# Fitting a nanobody to a helix and strand face of an acylphosphatase-like protein

This site asks a binder to cover greasy side chains while satisfying the charges and backbone groups around them. It lies across a helix and neighboring strands of an acylphosphatase-like domain-containing protein from *Ignisphaera aggregans*. All structures and binding effects here are computed, not measured.

Target: MMCLKIYIKGVVKGVGYLAYIYIQAERLSIKGYARYFSDDIVEVVAIGSEDTVSRFVDRLRFHDTMAIVNNIEINKCSDIALTNVESFEIYFS

Starting nanobody: EVQLVESGGGVVQPGGSLRLSCVASRITVSKNVMAWYRQTPGNQRDWLATIFNDGTINYADSVKGRFTVSRDNAKNTVYLQMNSLRPEDTALYYCRDFNNGYWGQGTLVTVSS

Modelled complex:
Amino acid sequence: MMCLKIYIKGVVKGVGYLAYIYIQAERLSIKGYARYFSDDIVEVVAIGSEDTVSRFVDRLRFHDTMAIVNNIEINKCSDIALTNVESFEIYFS
Amino acid sequence: EVQLVESGGGVVQPGGSLRLSCVASRITVSKNVMAWYRQTPGNQRDWLATIFNDGTINYADSVKGRFTVSRDNAKNTVYLQMNSLRPEDTALYYCRDFNNGYWGQGTLVTVSS
Repeated sequence: MMCLKIYIKGVVKGVGYLAYIYIQAERLSIKGYARYFSDDIVEVVAIGSEDTVSRFVDRLRFHDTMAIVNNIEINKCSDIALTNVESFEIYFS
Repeated sequence: EVQLVESGGGVVQPGGSLRLSCVASRITVSKNVMAWYRQTPGNQRDWLATIFNDGTINYADSVKGRFTVSRDNAKNTVYLQMNSLRPEDTALYYCRDFNNGYWGQGTLVTVSS
């Protein structure tokens, strides 16, 4: 199991990107969340197997939305004490 | 462009050792999540190990205790030390940069008597 914290910078608000991320997370059984960090940054926490998280990150980069992904920063989750994360959640605010 | 170059593969006898290198350009390996994979013909790439930006290392159960990952930040290089090699370790070995989604071209390891 691995946990990544991902910051996606670009044209990411109001273009269906967050909903797209949710759909991909559900298809790959990724746990965690996605939220707007700012107007041009989405924060994603992805928890899953190495293979599924790897595929998920590829889908964040190679998407079919109107979003423009300029940069993706990836780090290990610094707070792994996420209590019993059993789903992937979206936070619009 | 980011470039990852694996090297160090070769032919070894069972029980032997090899050290693989992954030299990166245009990224800093210590700031990125880096991983080793291998692939046999007709199969998907199998994950072996991940080294995180904080230096934490995770290993697949199949290689734990035999394979060791290390990093030389001055040389911008990630290593895979493979010990006690078995014929089933014969594969094309890949380095991956998770942050940019790049793969290297791979280096071939053949374990045979």

Numbering runs sequentially along each chain, without an antibody scheme. Edits are always on the binder, and each variant is compared with the working design, the best so far.

## The strand edge and its flanking loops

K31L changes a CDR1 lysine that grazes target I74 and N75. It comes with N99V in CDR3, where the asparagine hydrogen-bonds to the target's I74 backbone and, through its own backbone, to target R61. With these edits, the target is predicted to find the binder a looser partner. No reliable pose emerges. Valine cannot make side-chain hydrogen bonds, which may contribute.

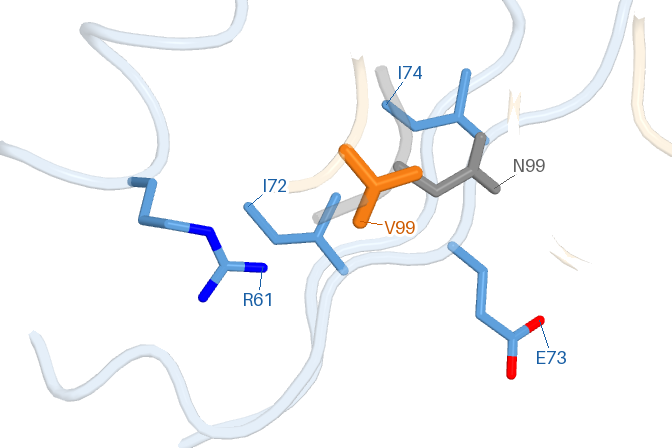
N99V near target R61 and I72 to I74, with the old side chain gray, the new one orange and target residues blue. In every panel, a dashed line is a polar contact in that particular model; the discussion ignores those that don't recur across predictions.

Next come K31H, T56W and N100Q. Binder T56 packs against and hydrogen-bonds to target K76, while N100 only brushes target R61. Under these edits, the modelled interface becomes much weaker. The placement is uncertain, though a bulky indole replacing a small hydroxyl-bearing side chain could crowd the lysine.

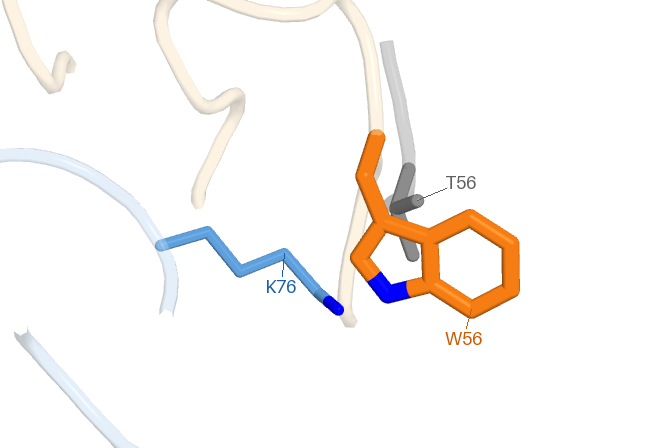
T56W beside target K76.

T50S and F52V alter CDR2, where T50 rests on target M2 and F52 on target M2, L4 and K76. The predicted outcome is a strongly destabilized complex, with no dependable pose. Both edits remove carbon, plausibly leaving the hydrophobic patch poorly covered.

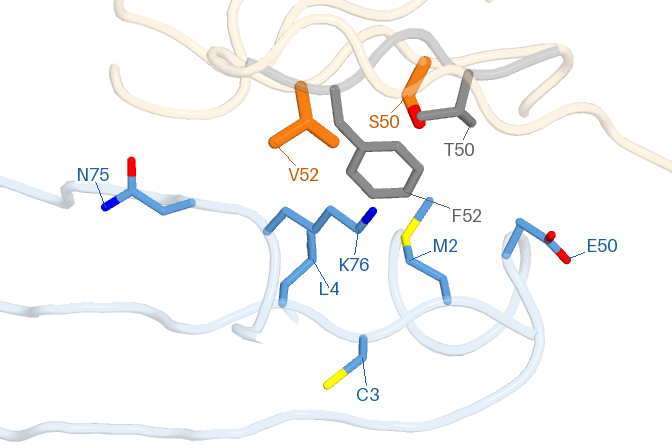
F52V and T50S near target M2, L4 and K76.

D54E, N99Y and N100D change the strand-binding N99 and two marginal residues: D54, near target K76, and N100, near target R61. This variant behaves as a badly compromised binder in the prediction. Its geometry is unresolved, but tyrosine may be too long to replace the amide at the strand edge.

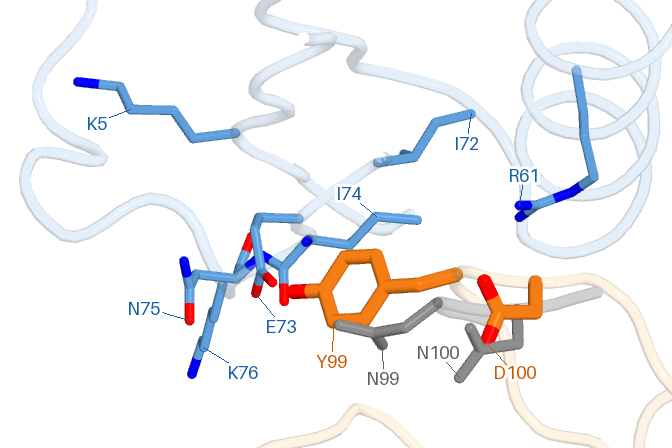
N99Y and N100D laid onto the earlier pose, near target R61 and I72 to K76.

## The patch around target M2 and L4

V33E replaces a CDR1 valine packed against target I74, while N58K replaces a CDR2 asparagine skimming target M1 and E50. Predicted engagement of the target wanes sharply, and no convincing pose remains. A carboxylate against isoleucine is probably costly, and the new lysine might repel target K76.

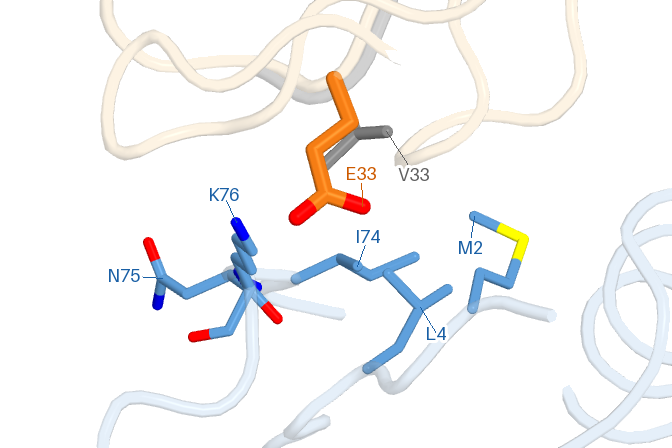
V33E laid onto the earlier pose, near target M2, L4 and I74.

F52W and F98W enlarge two rings that both lie on target M2 and L4, with F52 also touching target K76 and F98 target S54. Following these edits, the target is predicted to be bound better, and this becomes the working design. W52 adds target N75, W98 reaches target V53, and binder W47 and N58 settle against target M2. Broader nonpolar coverage seems to outweigh the hydrogen bonds that binder N53 and T56 lose to target K76.

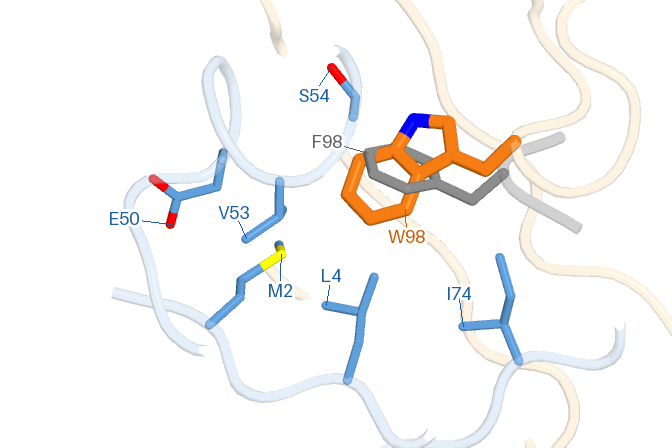
F98W among target M2, L4, V53 and S54.

V33M, W52Y and N58D follow. V33 touches target I74, W52 spans target M2, L4, N75 and K76, and N58 rests on target M2. With this trio, the target is expected to find a far tighter partner, so all are carried forward. M33 covers target M2, L4 and I74, Y52 keeps to target K76, and binder D58 forms a salt bridge with that lysine. W98 also gains target V57, although binder Q44 loses its hydrogen bond to target R55. Flexible methionine apparently takes over the patch as the smaller ring withdraws, but no edit can be credited alone.

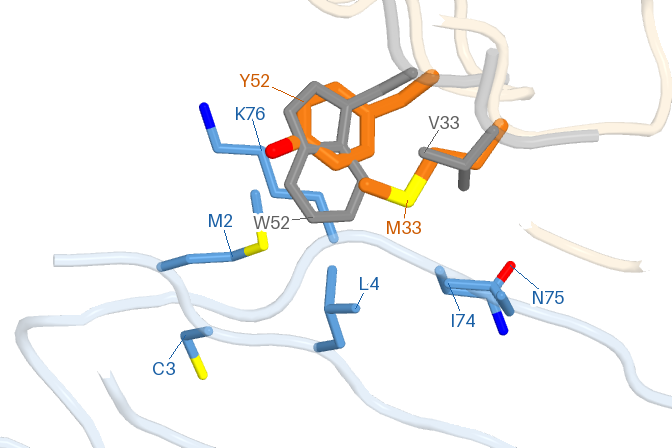
W52Y and V33M near target M2, L4, I74 and K76.

## The helix face and the charges around it

D58E lengthens the binder's partner for target K76. R96W, in CDR3, replaces an arginine that hydrogen-bonds to target S54 and pairs with the target's own D58. Under these edits, the computed interface becomes far weaker, without a trustworthy pose. Tryptophan cannot supply the positive charge, and glutamate may disturb the other salt bridge.

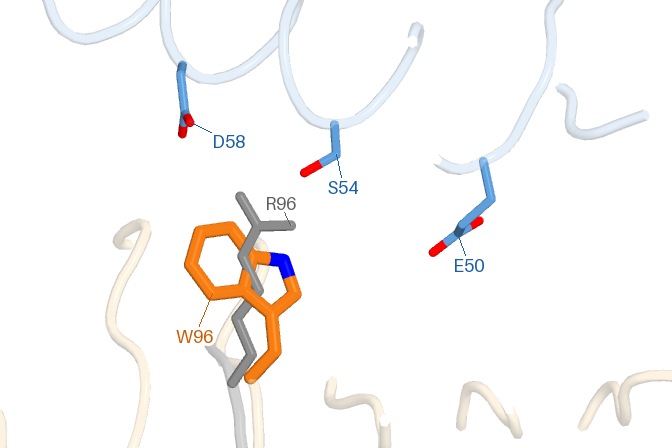
R96W near target E50, S54 and D58.

R96I changes the same arginine, together with G101I at a glycine that hardly reaches target D58 and R61. The predicted outcome is a heavily destabilized complex. No clear pose forms, and a plausible cost is leaving target S54 and D58 facing hydrocarbon.

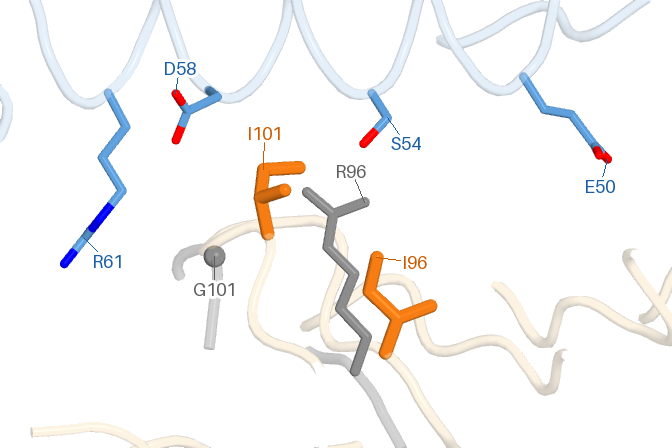
G101I and R96I near target S54, D58 and R61.

W98M and N99H edit adjacent CDR3 residues. W98 now lies against target M2, L4, E50, V53, S54 and V57, while N99 hydrogen-bonds to the target's I72 backbone and packs on I74. The variant is modelled as a severely compromised binder with no settled pose. Methionine probably cannot fill the indole's space, and histidine may not match the amide's geometry.

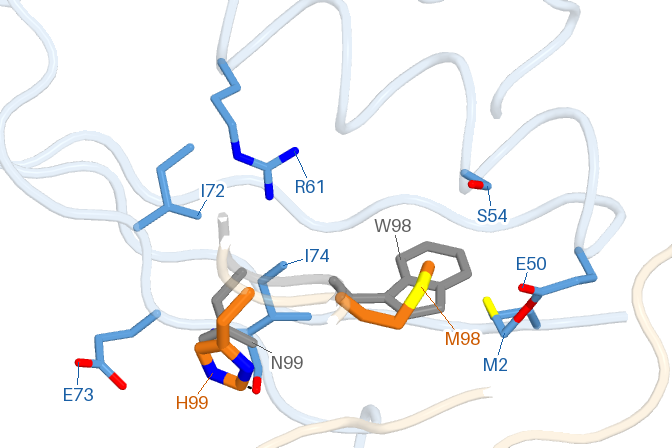
W98M and N99H near target M2, S54, R61 and I72 to I74.

Y52D replaces the ring against target K76, and R96M the arginine serving target S54 and D58. Predicted engagement falls steeply, leaving the pose undetermined. Aspartate could in principle pair with lysine, but it sacrifices the ring's packing, while methionine offers length without charge.

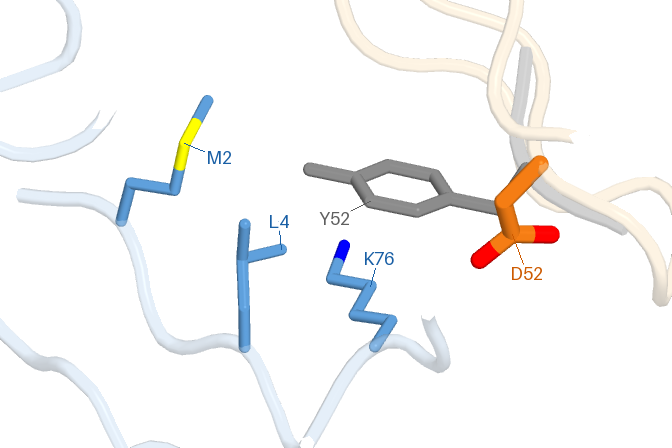
Y52D laid onto the earlier pose, near target M2, L4 and K76.

W98R, N100Y and G101D change the indole wedged between helix and strand, plus two residues glancing off target R61. Following these edits, the target is expected to be bound far worse. There is no reliable model of the contacts, but arginine would put charge among nonpolar groups, and the new aspartate could repel target D58.

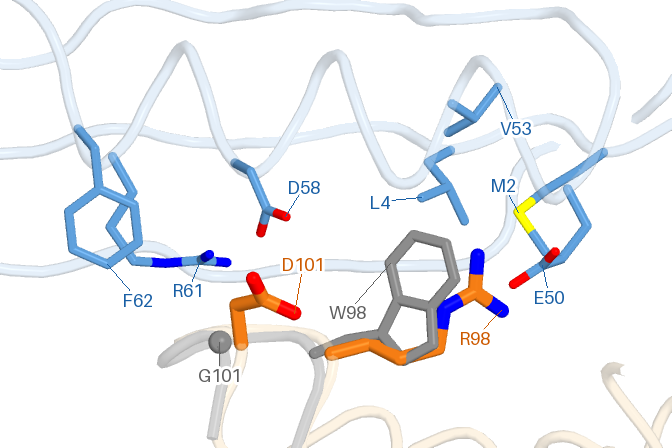
W98R and G101D laid onto the earlier pose, near target M2, L4, D58 and R61.

R96K is paired with G101I, again changing the arginine at target S54 and D58 and the glycine near target D58 and R61. With these edits, the target is predicted to find a tighter partner, and both enter the working design. K96 keeps the hydrogen bond to target S54 but not the salt bridge, while I101 packs against target V57, D58, R61 and F62. This differs from the R96I/G101I variant only at 96, so lysine is clearly favored over isoleucine there, presumably as a charged hydrogen-bond donor.

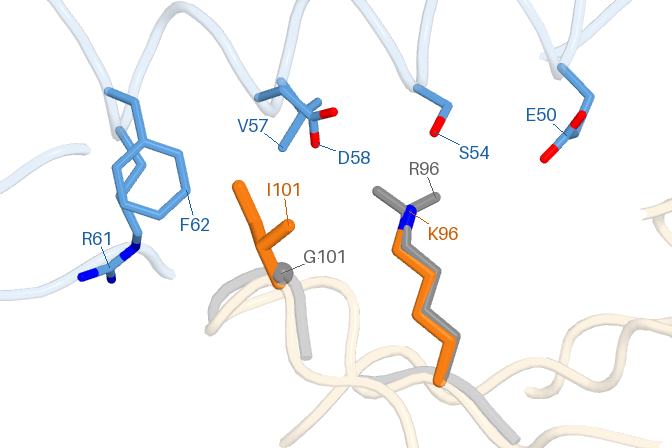
G101I and R96K near target S54, V57, D58, R61 and F62.

I57L changes a CDR2 residue with no steady target contact, and I101S changes the isoleucine just placed against the helix. Under these edits, the predicted interface becomes stronger, and both are kept. S101 hydrogen-bonds to target D58 and still touches target F62. K96 forms a salt bridge with target D58, and N53 regains a hydrogen bond to the target's I74 backbone. A small hydroxyl may suit this acidic spot and leave room for the lysine. L57 still makes no steady contact, so its contribution is unclear.

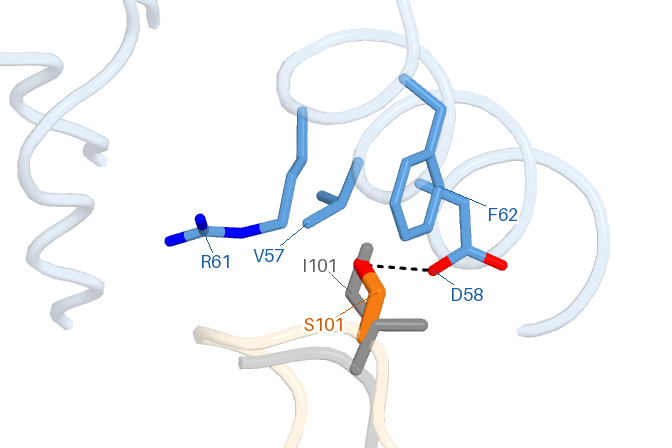
I101S near target V57, D58, R61 and F62.

## The amides along the target strand

N53T and N99Q alter two asparagines. N53 hydrogen-bonds to target N75 and the I74 backbone, and N99 to the target's I72 backbone. The predicted outcome is a greatly destabilized complex. T53 holds only target N75, Q99 switches to the target's I74 backbone, and K96 loses its salt bridge. Reading this strand edge appears to depend on side-chain reach.

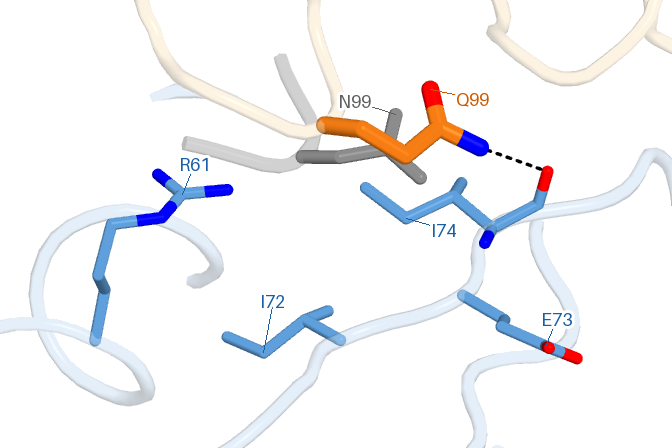
N99Q near target R61 and I72 to I74.

W98F shrinks the ring spanning the target's M2/L4 patch and helix, alongside N99Q at the amide bonded to the target's I72 backbone. This variant behaves as a much poorer binder in the model. Q99 retains that bond, but F98 misses target E50 and V53. Binder M33 and N53 also lose their contacts with target I74. The smaller ring, the longer amide or both may shift the fit.

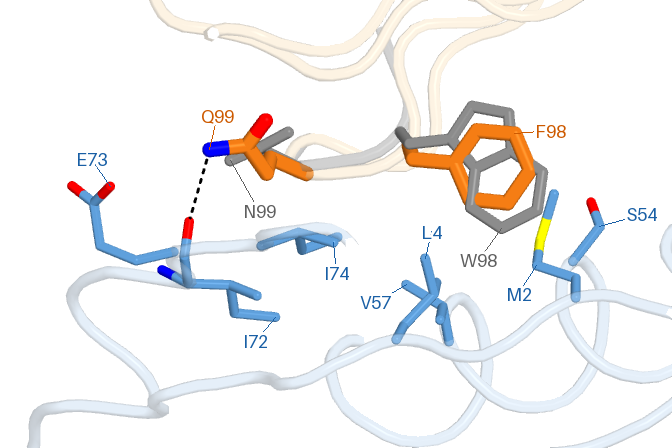
W98F and N99Q near target M2, L4, V57 and I72 to I74.

Y52R, N99G and N100V replace the ring on target K76, the amide at target I72 and I74, and a residue skirting target R61. Predicted engagement drops sharply, with no credible pose. Arginine probably repels the lysine, and glycine has no side chain to bond to the strand.

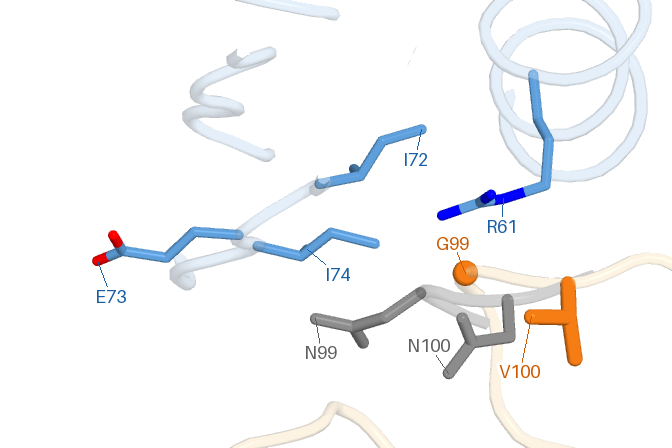
N99G and N100V laid onto the earlier pose, near target R61 and I72 to I74.

## What this target wants

The best design carries V33M, F52Y, I57L, N58D, R96K, F98W and G101S. It is predicted to bind far better than the start, with a confidently modelled interface.

Final nanobody: EVQLVESGGGVVQPGGSLRLSCVASRITVSKNMMAWYRQTPGNQRDWLATIYNDGTLDYADSVKGRFTVSRDNAKNTVYLQMNSLRPEDTALYYCKDWNNSYWGQGTLVTVSS

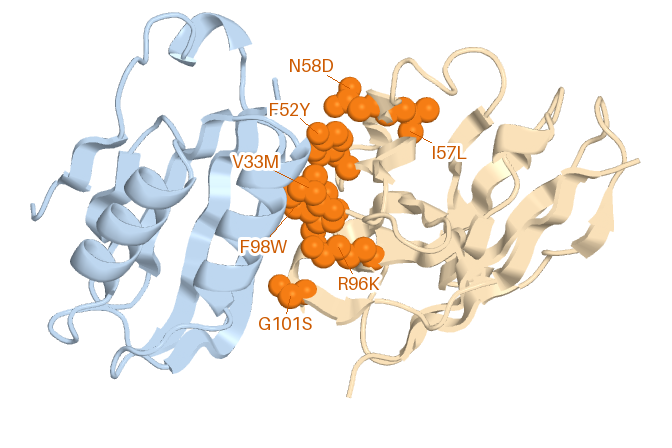
The whole final complex, target pale blue and binder pale orange, with side chains that differ from the start as orange spheres.

The predictions favor a nonpolar center, with binder M33 over target M2, L4 and I74, and W98 reaching from that patch to the helix. Around it, they favor an aromatic at 52 and aspartate at 58 for target K76. They also favor a positive side chain at 96 and a small hydroxyl at 101 for target D58, with asparagines at 53 and 99 along the strand backbone. Framework Y37 and W47 cover target E50.

They disfavor charge at 33 or 98, a smaller side chain at 98, a nonaromatic residue at 52, a neutral one at 96, and every replacement tried for N99. Because the edits came in groups, most of these preferences remain inferences.